# Minibinder substitutions against an eL8/eL30/eS12/Gadd45 domain protein

Target sequence: MGQSNSEQQRVLQLLGLIRRAGQLVTGSELVLRGIQKEQVNYVFVASDSSATTRKQFTDKCNSHKIELSFDFNRTQLSVAIGIQRSVVAVTGKGFSKKIAQLLK

Starting binder sequence: SEEAREFFRRLAGADESEYAAYYPQLGRVEPGSLSPEELAAWLRVVRHMLIEEYGFSPEEAREFTDLIARRAQ

Co-folded model of the target and the binder:
């Protein structure tokens, strides 16, 4: 019971603001590099991504102890940030902590 | 568009008690497309939402909206 539809909508709205503030990395390649360099603090992978993609990011995030969510599909992520993306990551620690609280 | 301009006219005239009604529409606008006055009005509502709905401090909210403002230029 840690998450509701309203909490999910609040996270999606926050993602749009995070992008506009310059604290978002988008796209599989750039997010993987951000994980490796430990420059991202929360990762979203679209729930409708392939099993291969979901495993790739799960393994990488676990290795670097970075939080990962599959709470949103590609359409939800893309609409929230205004560009077509299946993988999105947050660099700002303040926003990352808030997202973790909302999606707990 | 004409609807967007009407929205910002109402927003520019709104007092703080009315800001919550605008939260759902904040993401429908790219800040880079706004005049300086429209941007300032939009950012006031964004800061209000960050504080009231997300629990950020006023300093944090201002810092984040400053980042948005710089990127909008």
């Amino acid at each position: 019971m840690g998450q509701s539809n309203s909490e999910q909508q609040r996270v999606l709205q926050l993602l749009g603001l995070i992008r506009r503030a310059g604290q978002l990395v988008t796209g599989s390649e750039l997010v993987l590099r951000g994980i490796q360099k430990e420059q991202v603090n929360y990762v979203f992978v679209a729930s409708d991504s392939s099993a291969t993609t979901r495993k790739q990011f799960t393994d990488k995030c676990n290795s670097h102890k970075i939080e990962l969510s599959f709470d949103f599909n590609r359409t939800q992520l893309s609409v929230a940030i205004g560009i077509q993306r299946s993988v999105v990551a947050v660099t700002g620690k303040g926003f990352s902590k808030k997202i973790a609280q909302l999606l707990k | 568009s004409e609807e967007a301009r009407e929205f910002f006219r109402r927003l520019a005239g709104a007092d703080e008690s009315e800001y919550a009604a605008y939260y759902p529409q904040l993401g429908r606008v790219e800040p880079g497309s706004l005049s300086p006055e429209e941007l300032a009005a939009w950012l006031r509502v964004v800061r209000h939402m960050l504080i009231e709905e997300y629990g950020f401090s006023p300093e944090e909210a201002r810092e984040f909206t400053d980042l948005i403002a710089r990127r909008a230029q």

The target was a ribosomal protein eL8/eL30/eS12/Gadd45 domain-containing protein from Lactobacillaceae. Its site combined a mostly helical stretch, R10 to Q23, with helical residues G94, F95, K98 and L102. Target L14, L17, A21 and F95 offered nonpolar surface, while R10, Q13, R19, R20 and K98 offered polar partners. The 73-residue binder met the site with helices 2, 3 and 4 and their connecting loops. Every structure and effect reported here came from computation, not measurement.

## L26→I/P31→E

The binder with L26→I/P31→E was predicted to bind about as avidly as the starting design, which remained the running best. Loop residue E31 kept proline's packing against target R20 and added a salt bridge, while I26 in helix 2 only grazed the target. However, binder E30 lost its salt bridges to target R19 and R20, and binder W42 left target L17. One acid seemingly took over from another.

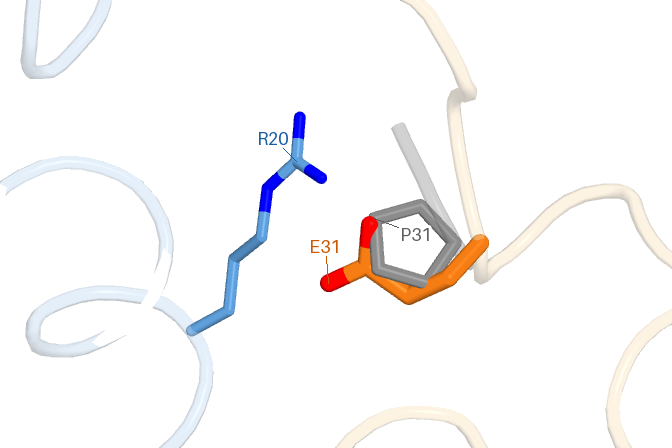
P31→E beside target R20, with the old side chain gray, the new one orange and the target blue. Only one of the repeated predictions is pictured each time, with dashes for its possible hydrogen bonds; the text counts only contacts that most of the models share.

## R71→N

The predicted affinity conferred by R71→N exceeded that of the starting design, making this the running best. Both helix 4 residues hydrogen-bonded to the backbone of target R20, but packing shifted from target A21 and G22 to R20 and A21. A short, neutral amide may make that bond more cheaply than a flexible cation beside two target arginines.

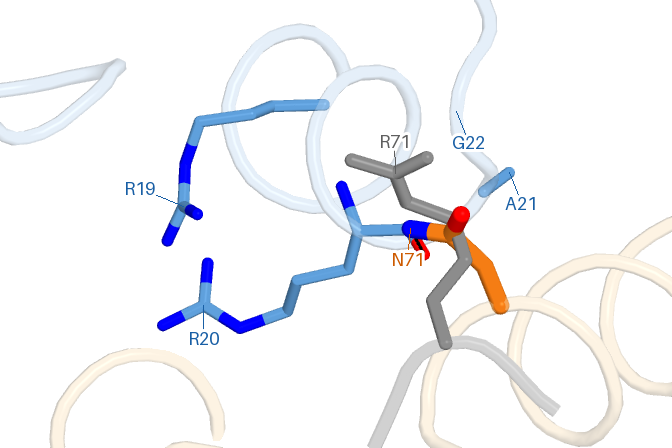
R71→N with target R19, R20, A21 and G22.

## V29→P/M49→F

With V29→P/M49→F, the modelled binder appeared to bind far less tightly, and the pair was dropped. Loop position 29 kept its backbone hydrogen bond to target R20, and binder R28 added another. In helix 3, F49 reached target L17 as well as methionine's partner, Q13. These gains did not explain the loss; loop strain or aromatic crowding could have contributed.

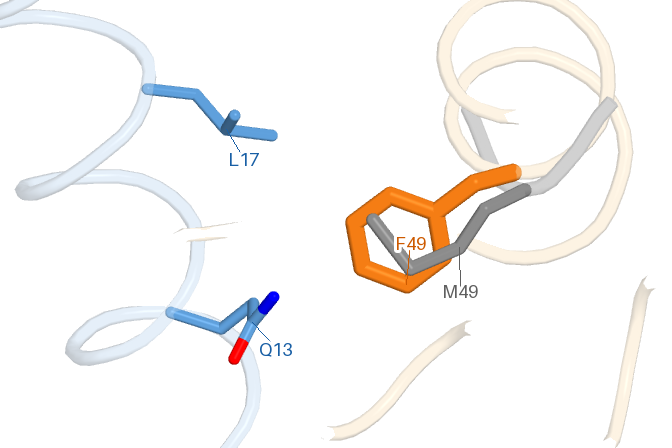
M49→F with target Q13 and L17.

## G55→D

The short version for G55→D: likely no change in predicted binding, so glycine stayed. This loop position went from brushing target K98 to hydrogen-bonding with it through the binder backbone. The new carboxylate formed no salt bridge with the lysine, perhaps explaining why the charge brought no benefit.

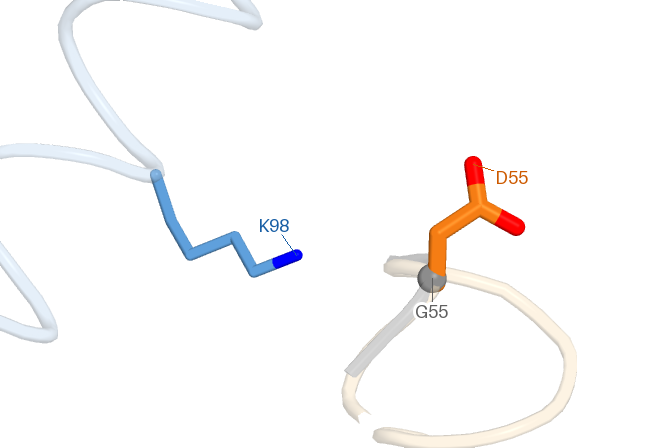
G55→D beside target K98.

## L50→Y

This step tried L50→Y; binding dropped, per the model, and leucine was retained. Where the helix 3 leucine had skimmed target L14 and L17, tyrosine pressed against both and F95. Binder M49 also reached target L17, while N71 traded its packing for a hydrogen bond to the backbone of target A21. The large ring may have shifted the helices out of their preferred fit.

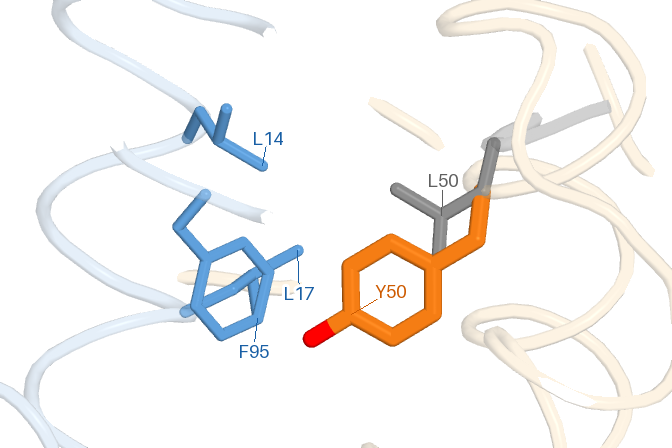
L50→Y among target L14, L17 and F95.

## F64→M/L67→V

Once F64→M/L67→V was in place, the binder was predicted to bind far more loosely, and both helix 4 substitutions were discarded. F64 had covered target L14, L17, I18, A21 and F95, whereas methionine reached only F95. V67 still met target A21, and binder N71 again swapped packing for a hydrogen bond. Reduced nonpolar coverage was a plausible cause, though neither substitution was tested alone.

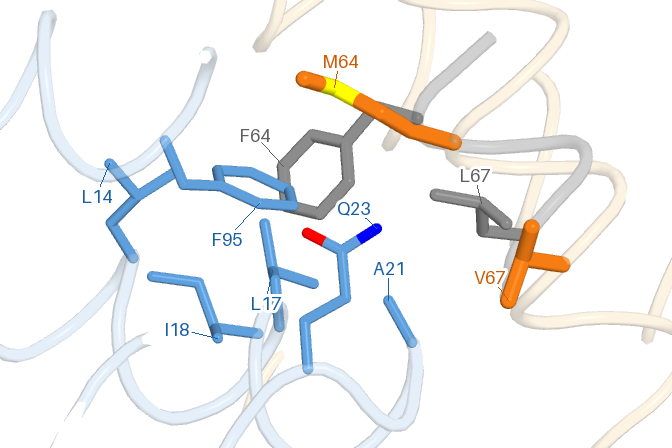
F64→M/L67→V with target L14, L17, I18, A21, Q23 and F95.

## G27→S/N71→R

The binder with G27→S/N71→R was expected to bind less avidly than the running best and was set aside. S27 in helix 2 preserved glycine's backbone hydrogen bond to target R20. R71 returned to target A21 and G22, and binder W42 lost contact with target R20. Undoing the earlier asparagine gain probably mattered; serine's share was unresolved.

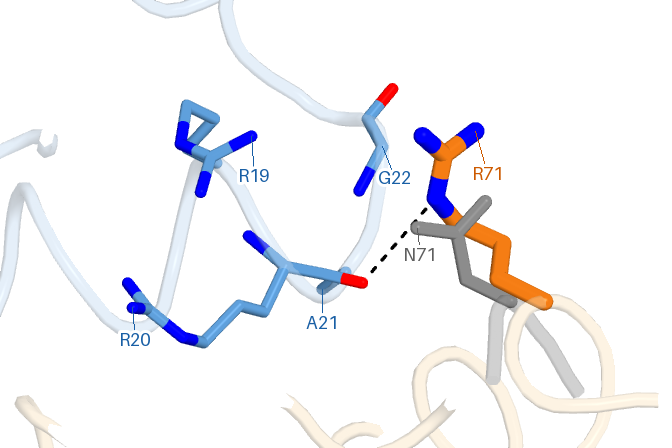
N71→R with target R19, R20, A21 and G22.

## L26→Y

The computed affinity conferred by L26→Y trailed that of the running best, so leucine stayed. Tyrosine turned a glancing contact from helix 2 to target Q13 into packing against Q13 and L17, while binder N71 stopped resting on target R20. Extra bulk here may have disturbed the fit elsewhere.

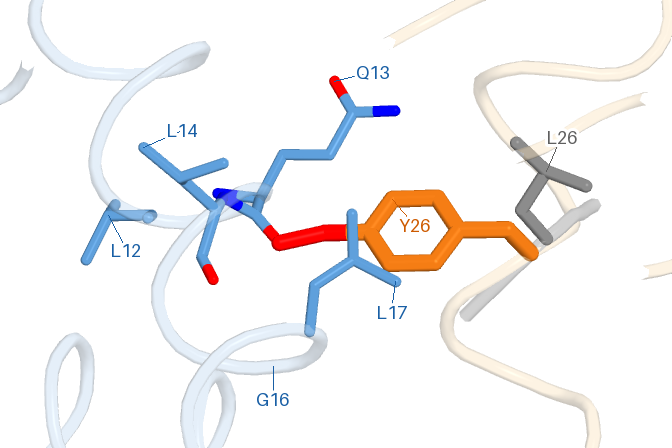
L26→Y near target Q13, L17 and their neighbours.

## Y23→N

With Y23→N, the modelled binder appeared to bind less tightly, and tyrosine was kept. The backbone hydrogen bond from this helix 2 position to target Q13 survived, but binder W42 came away from target R20. The ring may therefore have helped indirectly, by holding other binder residues in place.

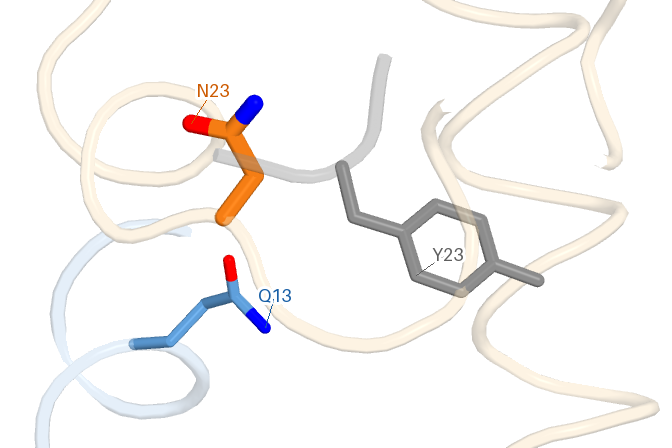
Y23→N beside target Q13.

## Y54→W/I68→L

The short version for Y54→W/I68→L: much worse predicted binding, and neither was kept. In helix 3, Y54 had hydrogen-bonded to the backbone of target R10 and, through its own backbone, to target K98. Tryptophan lay against target R10, V11, L14, K98 and L102 but made neither bond. L68 in helix 4 retained target R20 and A21, while binder M49 and N71 lost packing. The missing bonds suggested a cause, although leucine's different branching could also have hurt.

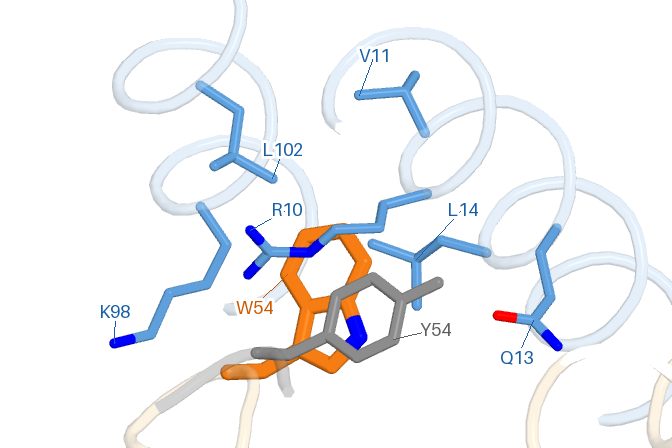
Y54→W among target R10, V11, Q13, L14, K98 and L102.

## F8→M/M49→Q

This step tried F8→M/M49→Q; binding rose, per the model, and both joined the running best. In helix 3, Q49 replaced methionine's packing against target Q13 with a hydrogen bond, a natural pairing of two amides. Binder E53 gained packing against target R10, while N71 lost its own packing. Position 8 in helix 1 had no lasting target contact either way, but could have acted through the fold, so the credit could not be divided.

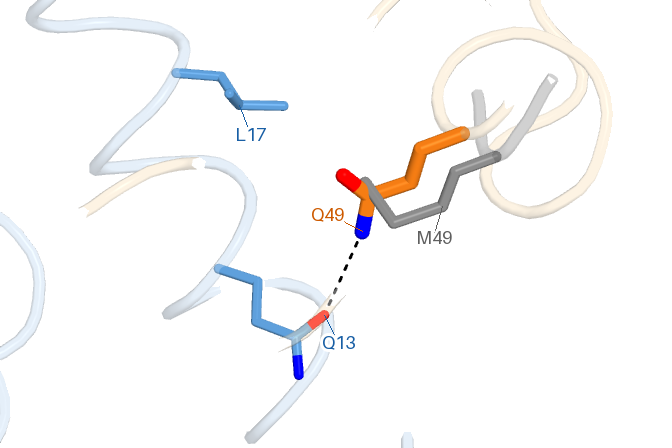
M49→Q with target Q13 and L17.

## H48→R

Once H48→R was introduced, the binder was predicted to bind much as before, so histidine remained. Neither side chain at this helix 3 position consistently reached the target, which probably left the added charge with little to act on.

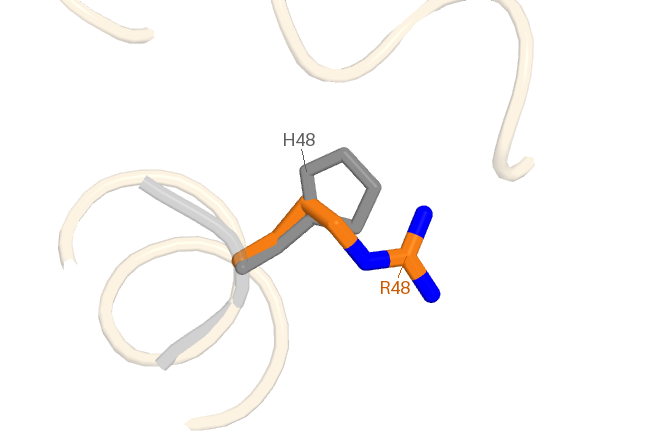
H48→R, with no target residue near enough to be drawn.

## L50→M

The binder with L50→M was expected to bind less avidly than the running best and was not carried forward. Methionine settled against target F95 but gave up leucine's light contacts with target L14 and L17. Together with the tyrosine result, this suggested that compact, branched leucine suited this helix 3 space better than longer side chains.

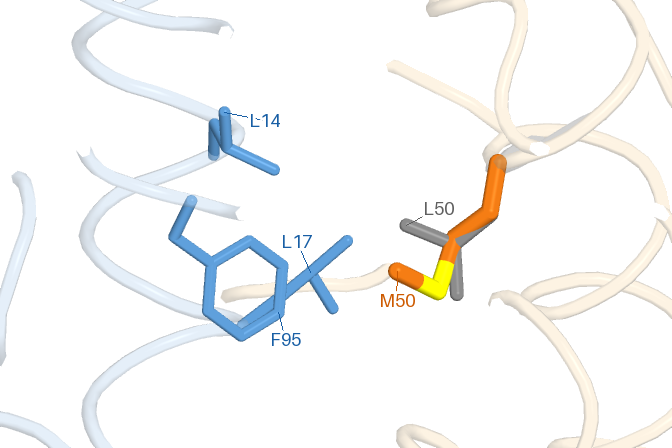
L50→M among target L14, L17 and F95.

## F64→L

The predicted affinity conferred by F64→L roughly equalled that of the running best, which kept phenylalanine. In this background both helix 4 residues leaned only on target F95, and with leucine, binder N71 regained contact with target A21. An aromatic ring seemed dispensable here.

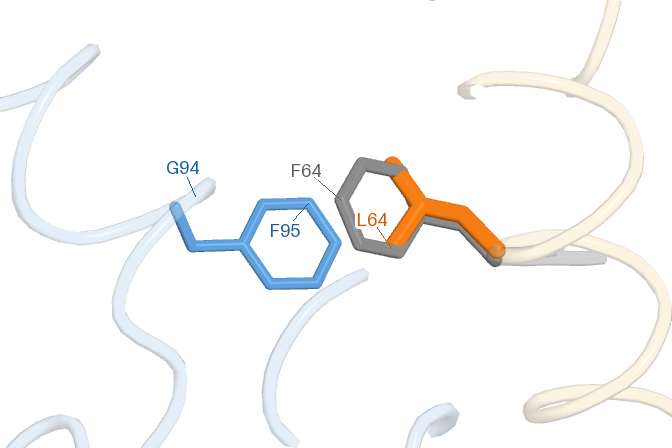
F64→L beside target G94 and F95.

## G27→M/E53→Y

With G27→M/E53→Y, the modelled binder appeared to bind more tightly and became the running best. M27 kept the backbone hydrogen bond from helix 2 to target R20 and laid a side chain across target Q13, G16, L17 and R20. In helix 3, Y53 retained glutamate's backbone hydrogen bond and packing with target R10. Methionine plausibly buried surface that glycine left open, but tyrosine can also pair well with arginine, and neither was isolated.

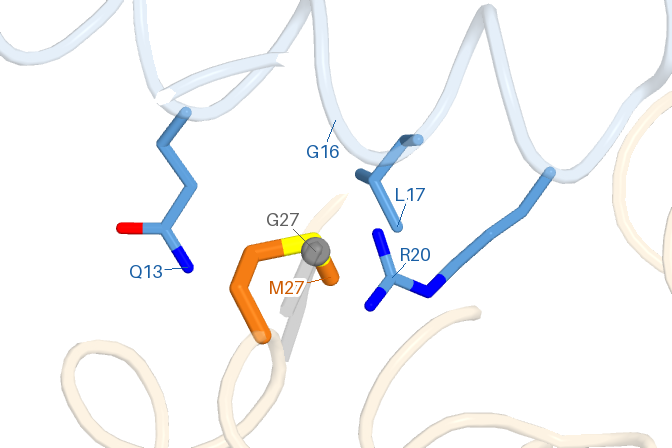
G27→M with target Q13, G16, L17 and R20.

## Y23→N/N71→Y

The short version for Y23→N/N71→Y: far weaker predicted binding, so the pair was rejected. N23 lost the backbone hydrogen bond to target Q13. Y71 sat against target A21 and G22 without asparagine's bond to the R20 backbone, and binder M27 lost its packing against that arginine. Y23→N had already hurt alone, and a bulky residue at 71 may have compounded the damage.

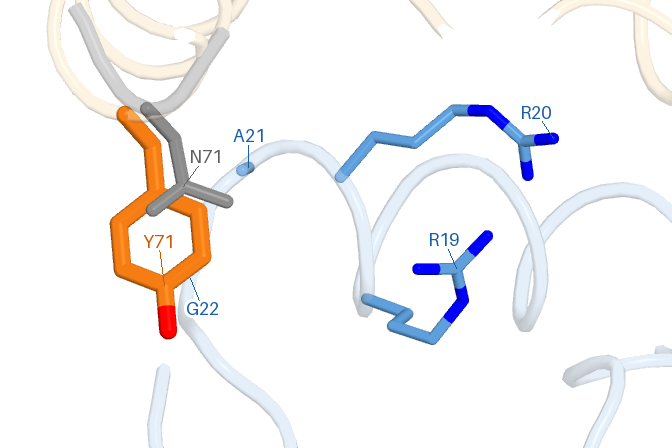
N71→Y with target R19, R20, A21 and G22.

## F8→M/G27→M/M49→Q/E53→Y/R71→N

Overall best sequence: SEEAREFMRRLAGADESEYAAYYPQLMRVEPGSLSPEELAAWLRVVRHQLIEYYGFSPEEAREFTDLIARNAQ

This design was predicted to bind far better than the start, with a confidently modelled interface. Binder Y54 also hydrogen-bonded to the backbone of target L14, but Q49's bond to target Q13 was no longer evident.

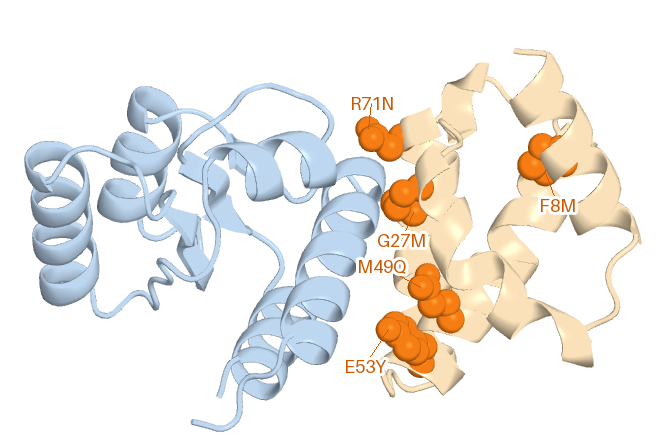
The final complex, with the target pale blue, the binder pale orange and the substituted side chains as orange spheres.

## What this target wants

The predictions favored a nonpolar binder surface, with V46, F56, F64, L67 and I68 covering target L17, A21 and F95; leucine also served at 64. Binder Y54 linked the target's R10 and K98 regions, while M27, V29, E30, P31 and W42 gathered around target R20, with E30 supplying the opposite charge.

The clearest single preference was a short hydrogen-bonding amide at binder position 71. M27 with Y53, and M8 with Q49, were supported only as pairs. The predictions favored keeping binder Y23 and L50, and avoiding tyrosine at 26 and the pairs V29→P/M49→F, F64→M/L67→V, Y54→W/I68→L and Y23→N/N71→Y. Extra contact from a larger side chain often came with weaker predicted binding.